# Substitutions at the interface of an antibody Fv and a PEGA domain-containing protein

The target was a PEGA domain-containing protein from Rhodospirillales.

Target sequence: MKTRTLSLLALLALAACTYPTTTVRTVDTRPQLAFANASPTAVLLVNGVSMGPVSSFDGKNRTLQLDRGTHKVEVQDGGRLVFSQSVYLGDDMTKTITLPN

Starting Fv, numbered sequentially along each chain: VH: EVQLLESGGGLVRPGGSLRLSCAASEFTFSEYAYVWVRQAPGKGLEWVSAIIDNSDYGYYADSVKSRFTISRDNSKNTLYLQMNSLRAEDTAVYYCARSRVDRLYTFDLWGRGTLVTVSS VL: QSVLTQPPSVSAAPGQKVAVSCSGSSSNIGVGLVSWYQQLPGTAPKLLIYDNNKRASGIPDRFSGSKSGTSATLGITGLQTGDEADYYCGTYDIFTVSKVFGGGTRLTVL

All structures and binding outcomes were computed, and none was tested by experiment.

## 1. Heavy Y57→N + light Y92→S

The starting Fv was the first template, the best design against which a trial was judged. Heavy Y57 lay against target N47 and G48, while light Y92 hydrogen-bonded to the target backbone and touched target V43, G78 and G79. In prediction, the variant looked like a worse binder than the template. It had no reliable pose, perhaps because small polar side chains could not replace one or both rings.

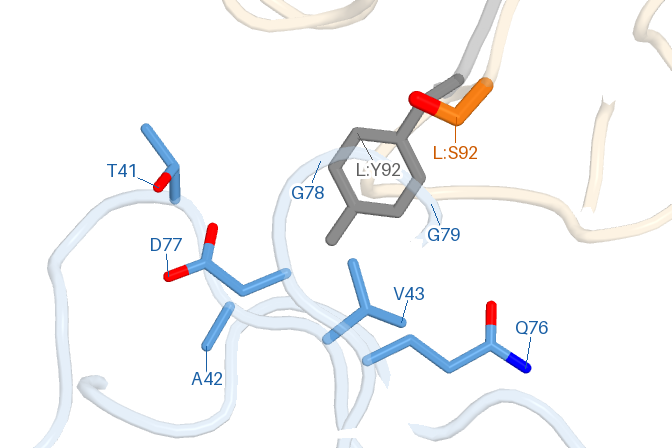
Light Y92→S beside target T41, V43 and Q76, with the old side chain gray, the new one orange and target residues blue. Dashes in these pictures mark polar contacts in a single prediction; a bond that most other predictions lack is treated as absent in the text.

## 2. Heavy Y57→R + heavy Y59→E

Heavy Y57 covered target N47 and G48, and heavy Y59 touched target L45 and hydrogen-bonded to target E74. The variant was a weaker predicted hit than the template. Its placement was uncertain, although a glutamate near target E74 could plausibly have been repelled.

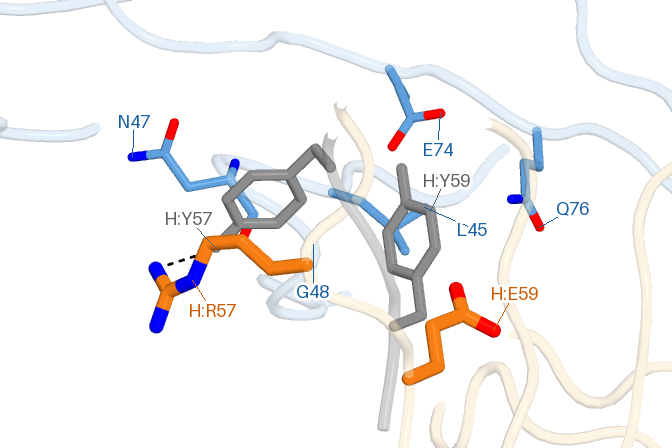
Heavy Y57→R + heavy Y59→E beside target L45, N47, G48 and E74.

## 3. Heavy D53→T + heavy Y57→F

Heavy D53 formed a salt bridge with target K72 while lying near the like-charged target E74, and heavy Y57 met target N47 and G48. These substitutions yielded a binder predicted to be looser. No dependable pose emerged, and the cost of removing the charge could not be separated from that of removing the tyrosine hydroxyl.

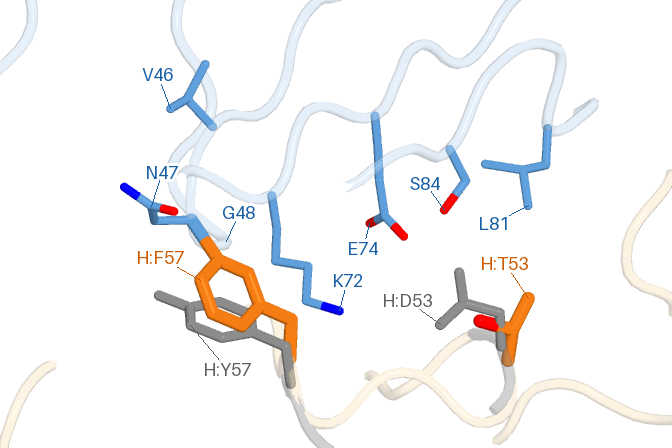
Heavy D53→T + heavy Y57→F beside target N47, G48, K72 and E74.

## 4. Heavy I52→K + light V31→I

Heavy I52 grazed target E74, Q76 and L81, and light V31 rested on target T41. Were this pair adopted, the target would be expected to be held more weakly. The new contacts were unresolved. Lysine may have been poorly accommodated near the hydrophobic target L81, but neither substitution was isolated.

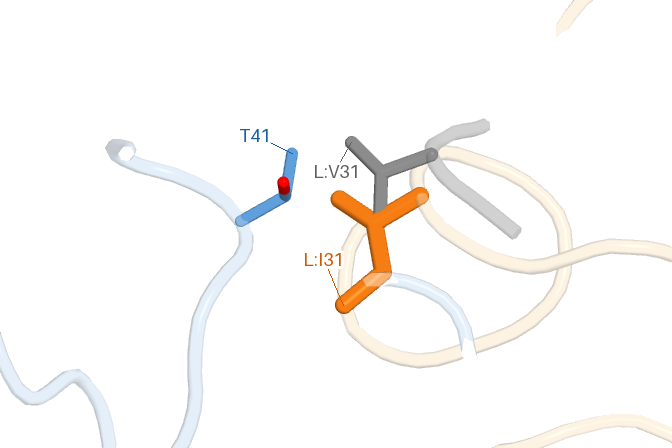
Light V31→I beside target T41, with the variant laid onto the earlier design's pose.

## 5. Light Y92→W

Light Y92 hydrogen-bonded to the backbone of target T41, V43 and Q76. Set against the template, the variant was predicted to bind more weakly. It could not be placed with confidence. In this template, the larger ring may not have compensated for the lost hydroxyl.

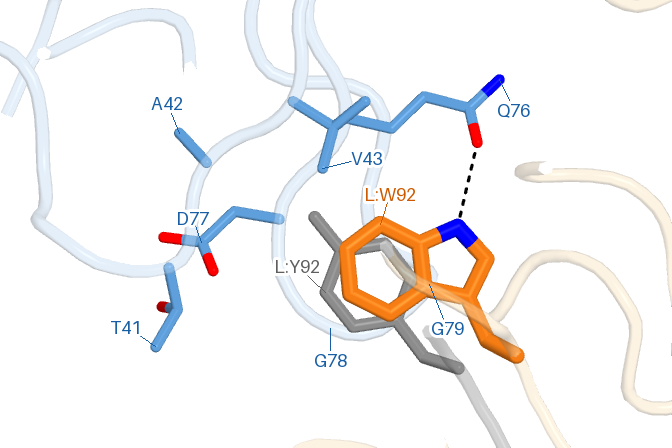
Light Y92→W beside target T41, V43, Q76 and G78.

## 6. Heavy R100→L

Heavy R100, in CDR-H3, made no persistent contact with the target. The computed verdict on leucine was a loss. No trustworthy pose was obtained, and direct contacts did not explain the result.

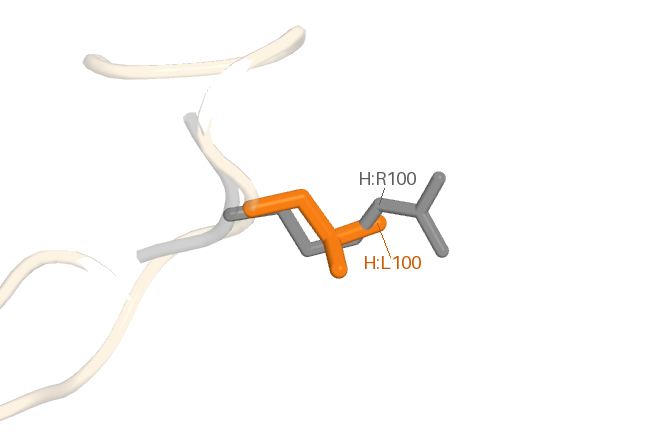
Heavy R100→L, with no target residue close enough to be drawn.

## 7. Heavy R103→Y

Heavy R103, also in CDR-H3, only brushed target G79. The modelled variant looked like a far better binder and became the template. Tyrosine lay against target R80 and hydrogen-bonded to it. An aromatic ring offers a favorable surface to arginine, and probably suited this neighbor better than another positive charge did.

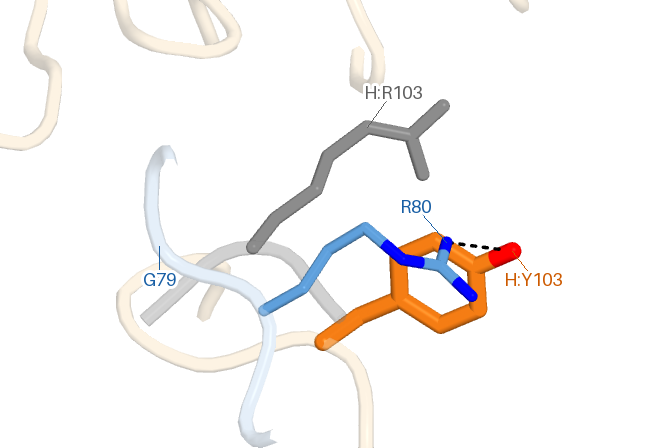
Heavy R103→Y beside target G79 and R80.

## 8. Heavy D102→E + light Y92→W

In the new template, heavy D102 grazed target R80 and L81, while light Y92 touched target G78 and G79 without its earlier hydrogen bonds. The variant was a stronger predicted hit, and both substitutions were carried forward.

Heavy E102 remained peripheral, but light W92 spread across target V43 and Q76 through G79, hydrogen-bonding to Q76. Light V31 also gained contact with target T41, and light L33 with target G78 and R80. The broader ring plausibly helped, though it was not isolated here. The contrast with trial 5 suggested that its value depended on the surrounding residues.

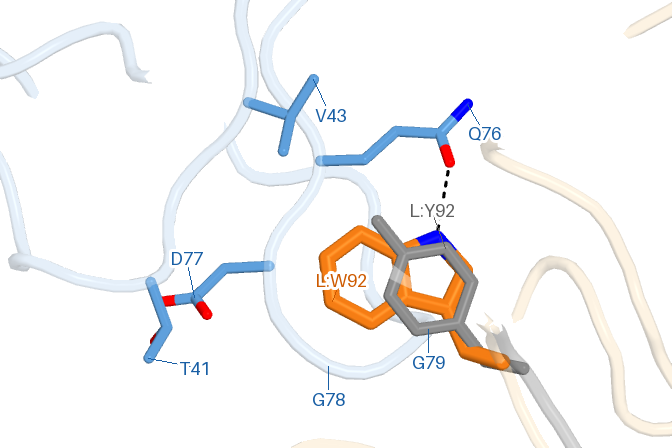
Light Y92→W beside target V43 and Q76 through G79.

## 9. Heavy S55→L + light I94→M

Heavy S55 touched target K72, and light I94 lay against target T41 and V43. Together the substitutions yielded a binder predicted to be tighter, which became the template. Both positions kept the same partners, so the contacts offered little explanation. Leucine may have better covered the aliphatic part of target K72, or the flexible methionine may have fitted more closely.

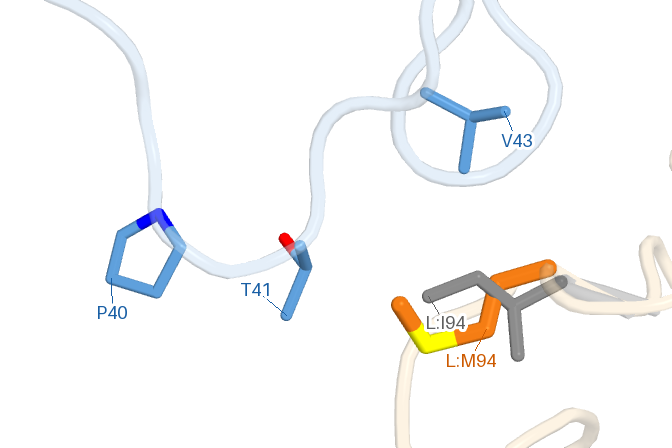
Light I94→M beside target P40, T41 and V43.

## 10. Light V31→T + light L33→A

In CDR-L1, light V31 touched target T41, while light L33 leaned on target R80 and shared a backbone hydrogen bond with target G78. With this pair adopted, the predicted hold on the target would be weaker. Threonine still reached target T41, and alanine kept the backbone bond but lost target R80. That missing contact was a likely cause, although the added polarity of threonine could have contributed.

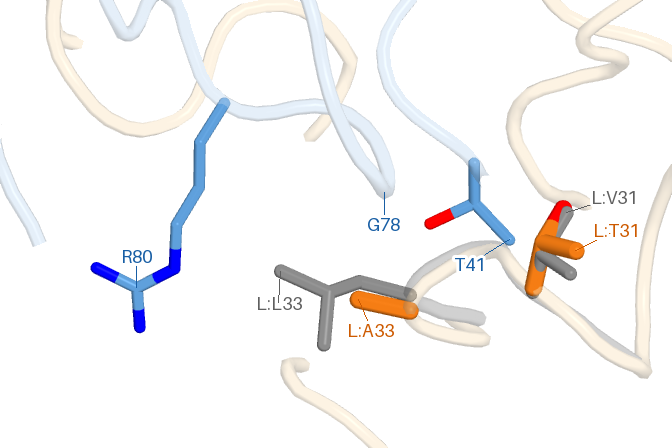
Light V31→T + light L33→A beside target T41, G78 and R80.

## 11. Light V97→L

Light V97, in CDR-L3, rested against target L45. Compared with the template, the variant was predicted to bind more weakly. Leucine retained that contact and also reached target V43 and S50. The added contacts did not explain the loss, though the longer side chain may have crowded the site.

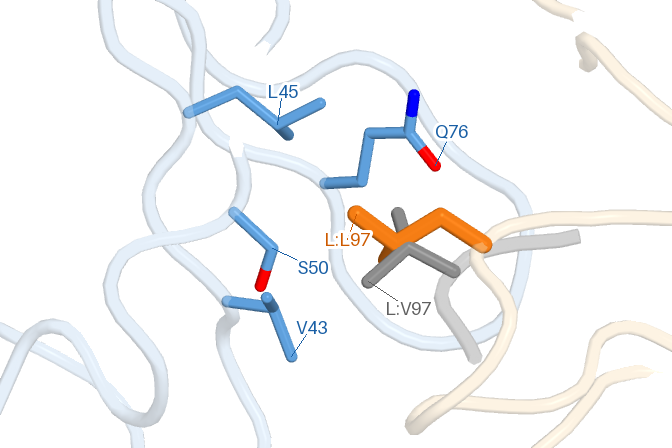
Light V97→L beside target V43, L45 and S50.

## 12. Heavy D56→E + heavy R100→L

Neither heavy D56 nor heavy R100 engaged the target consistently. The predicted verdict was a loss. Their replacements were equally detached. Taken with trial 6, this suggested an indirect role for heavy R100, perhaps in supporting CDR-H3.

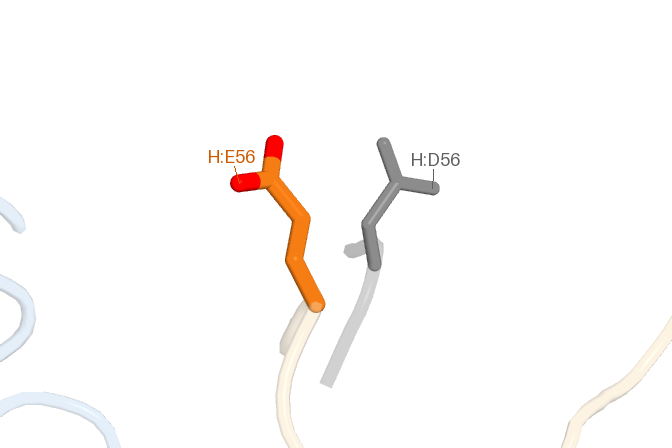
Heavy D56→E, with no target residue near enough to be shown.

## 13. Heavy E102→G

Heavy E102 shared a backbone hydrogen bond with target L81. In prediction, the variant looked like neither a better nor a worse binder, and the template was retained. Glycine preserved the bond, suggesting that the main chain did the work at this position.

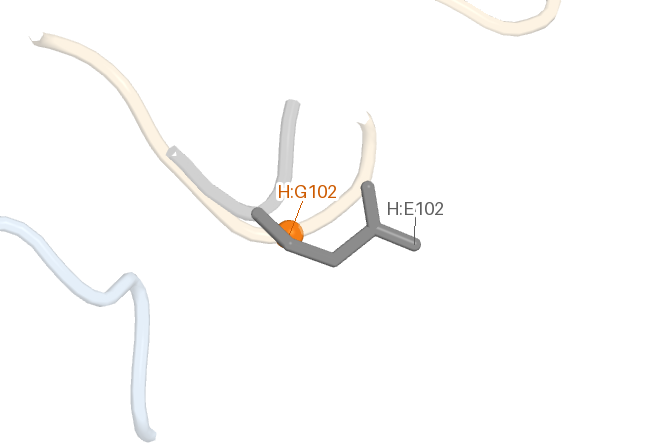
Heavy E102→G, shown without target residues.

## 14. Heavy E31→D

Heavy E31, in CDR-H1, had no lasting target contact. The variant was a predicted hit comparable to the template and was not adopted. Aspartate likewise found no steady partner, as seemed reasonable for a conservative change outside the interface.

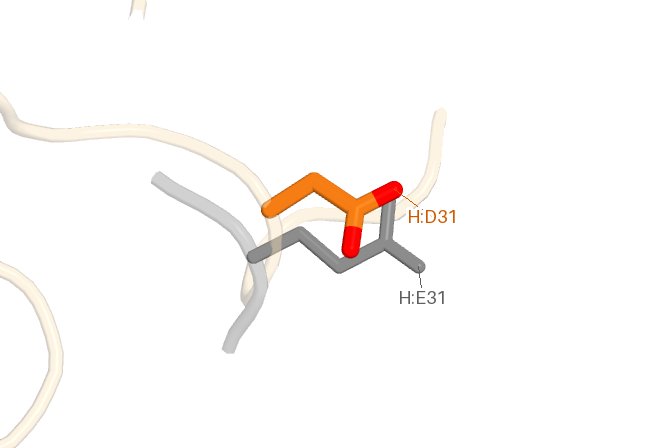
Heavy E31→D, with no target residue close enough to appear.

## 15. Heavy N54→E + light M94→S

Heavy N54 had no stable partner on the target, whereas light M94 touched target T41 and V43. The substitutions yielded a binder predicted to be equivalent to the template, which was kept. Glutamate made no steady contact, serine only skimmed target V43, and heavy D56 now lay near the like-charged target E74. These seemingly unfavorable changes left the tie unexplained, but methionine appeared dispensable.

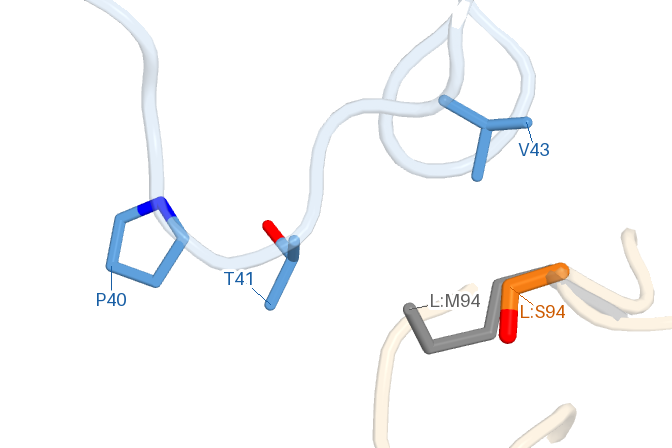
Light M94→S beside target P40, T41 and V43.

## 16. Heavy Y59→K + light W92→N

Heavy Y59 contacted target L45, G48 and E74, and light W92 covered target V43 and Q76 through G79. Were both replaced in this way, the target would be expected to be held far more weakly. No reliable pose remained. As in trials 1 and 2, the loss of aromatic surface was a plausible cause, although it could not be assigned to either position.

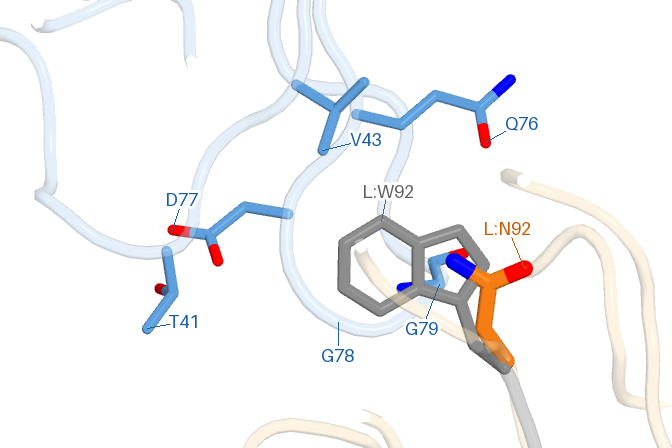
Light W92→N beside target V43 and Q76 through G79.

## 17. Light G32→I + light L33→V

Light G32 made glancing contact with target G78, while light L33 bonded to that residue's backbone and touched target R80. Against the template, the variant was predicted to bind far more weakly. Its contacts could not be established. Adjacent β-branched residues, one replacing a glycine, may have distorted CDR-L1 or obstructed its approach.

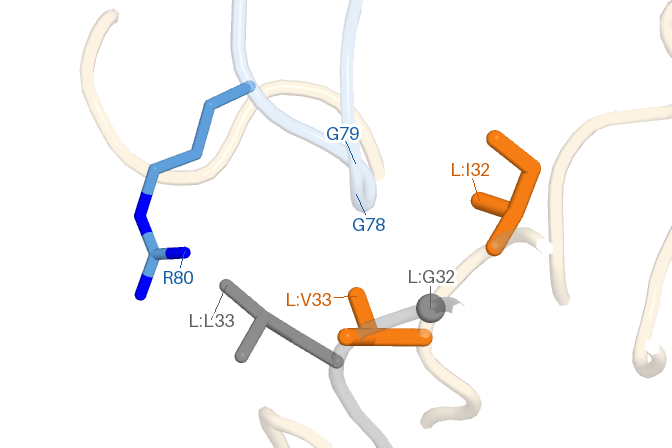
Light G32→I + light L33→V beside target G78, G79 and R80.

## 18. Heavy Y103→R + light D51→N

Heavy Y103 lay against target R80, which light D51 just reached from CDR-L2. The computed verdict was a loss. Arginine merely brushed target G79, and asparagine made no persistent contact. This agreed with the preference for tyrosine in trial 7, although removing a negative charge near target R80 may also have mattered.

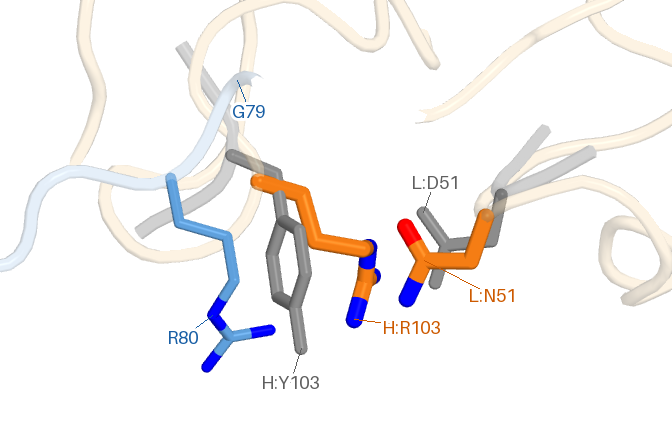
Heavy Y103→R + light D51→N beside target G79 and R80.

## The best design and the preferences of the target

The best design arose in trial 9 and carried heavy S55→L + heavy D102→E + heavy R103→Y + light Y92→W + light I94→M. It was predicted to bind far better than the starting Fv, with moderate confidence in the modelled interface.

Final sequence: VH: EVQLLESGGGLVRPGGSLRLSCAASEFTFSEYAYVWVRQAPGKGLEWVSAIIDNLDYGYYADSVKSRFTISRDNSKNTLYLQMNSLRAEDTAVYYCARSRVEYLYTFDLWGRGTLVTVSS VL: QSVLTQPPSVSAAPGQKVAVSCSGSSSNIGVGLVSWYQQLPGTAPKLLIYDNNKRASGIPDRFSGSKSGTSATLGITGLQTGDEADYYCGTWDMFTVSKVFGGGTRLTVL

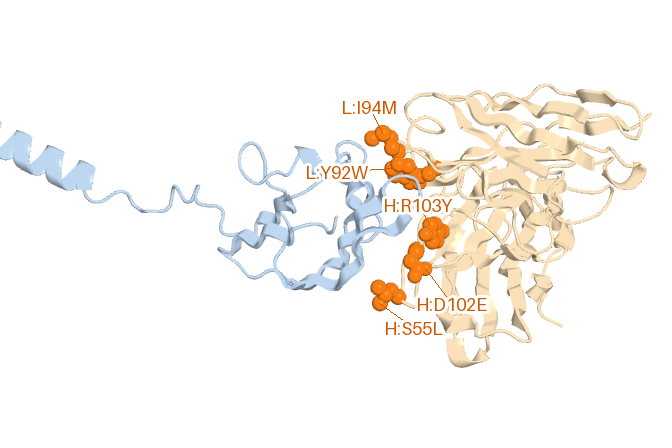
The final complex, with the target pale blue, the binder pale orange and the side chains that differ from the start as orange spheres.

The predictions favored a binder that enclosed target Q76 through L81. The clearest preference was for tyrosine over arginine at heavy 103, against target R80. Tryptophan at light 92 was favored only in the company of heavy Y103 and E102. Heavy E102, heavy L104 and light L33 supplied backbone hydrogen bonds, and heavy Y105 bonded to target Q76. The side chain at heavy 102 seemed unnecessary, whereas leucine at light 33 also reached target R80.

Alongside this segment, the favored designs kept acidic heavy D53 and hydrophobic heavy L55 at target K72, with tyrosines at heavy 57 and 59 over target L45, N47, G48 and E74. The evidence for these came only from paired substitutions.

The predictions argued against leucine at light 97 or heavy 100 and, in paired changes, against replacing the interface rings with small or charged side chains or altering light G32 and L33. Heavy 31, heavy 54 and light 94 appeared tolerant of the substitutions tried.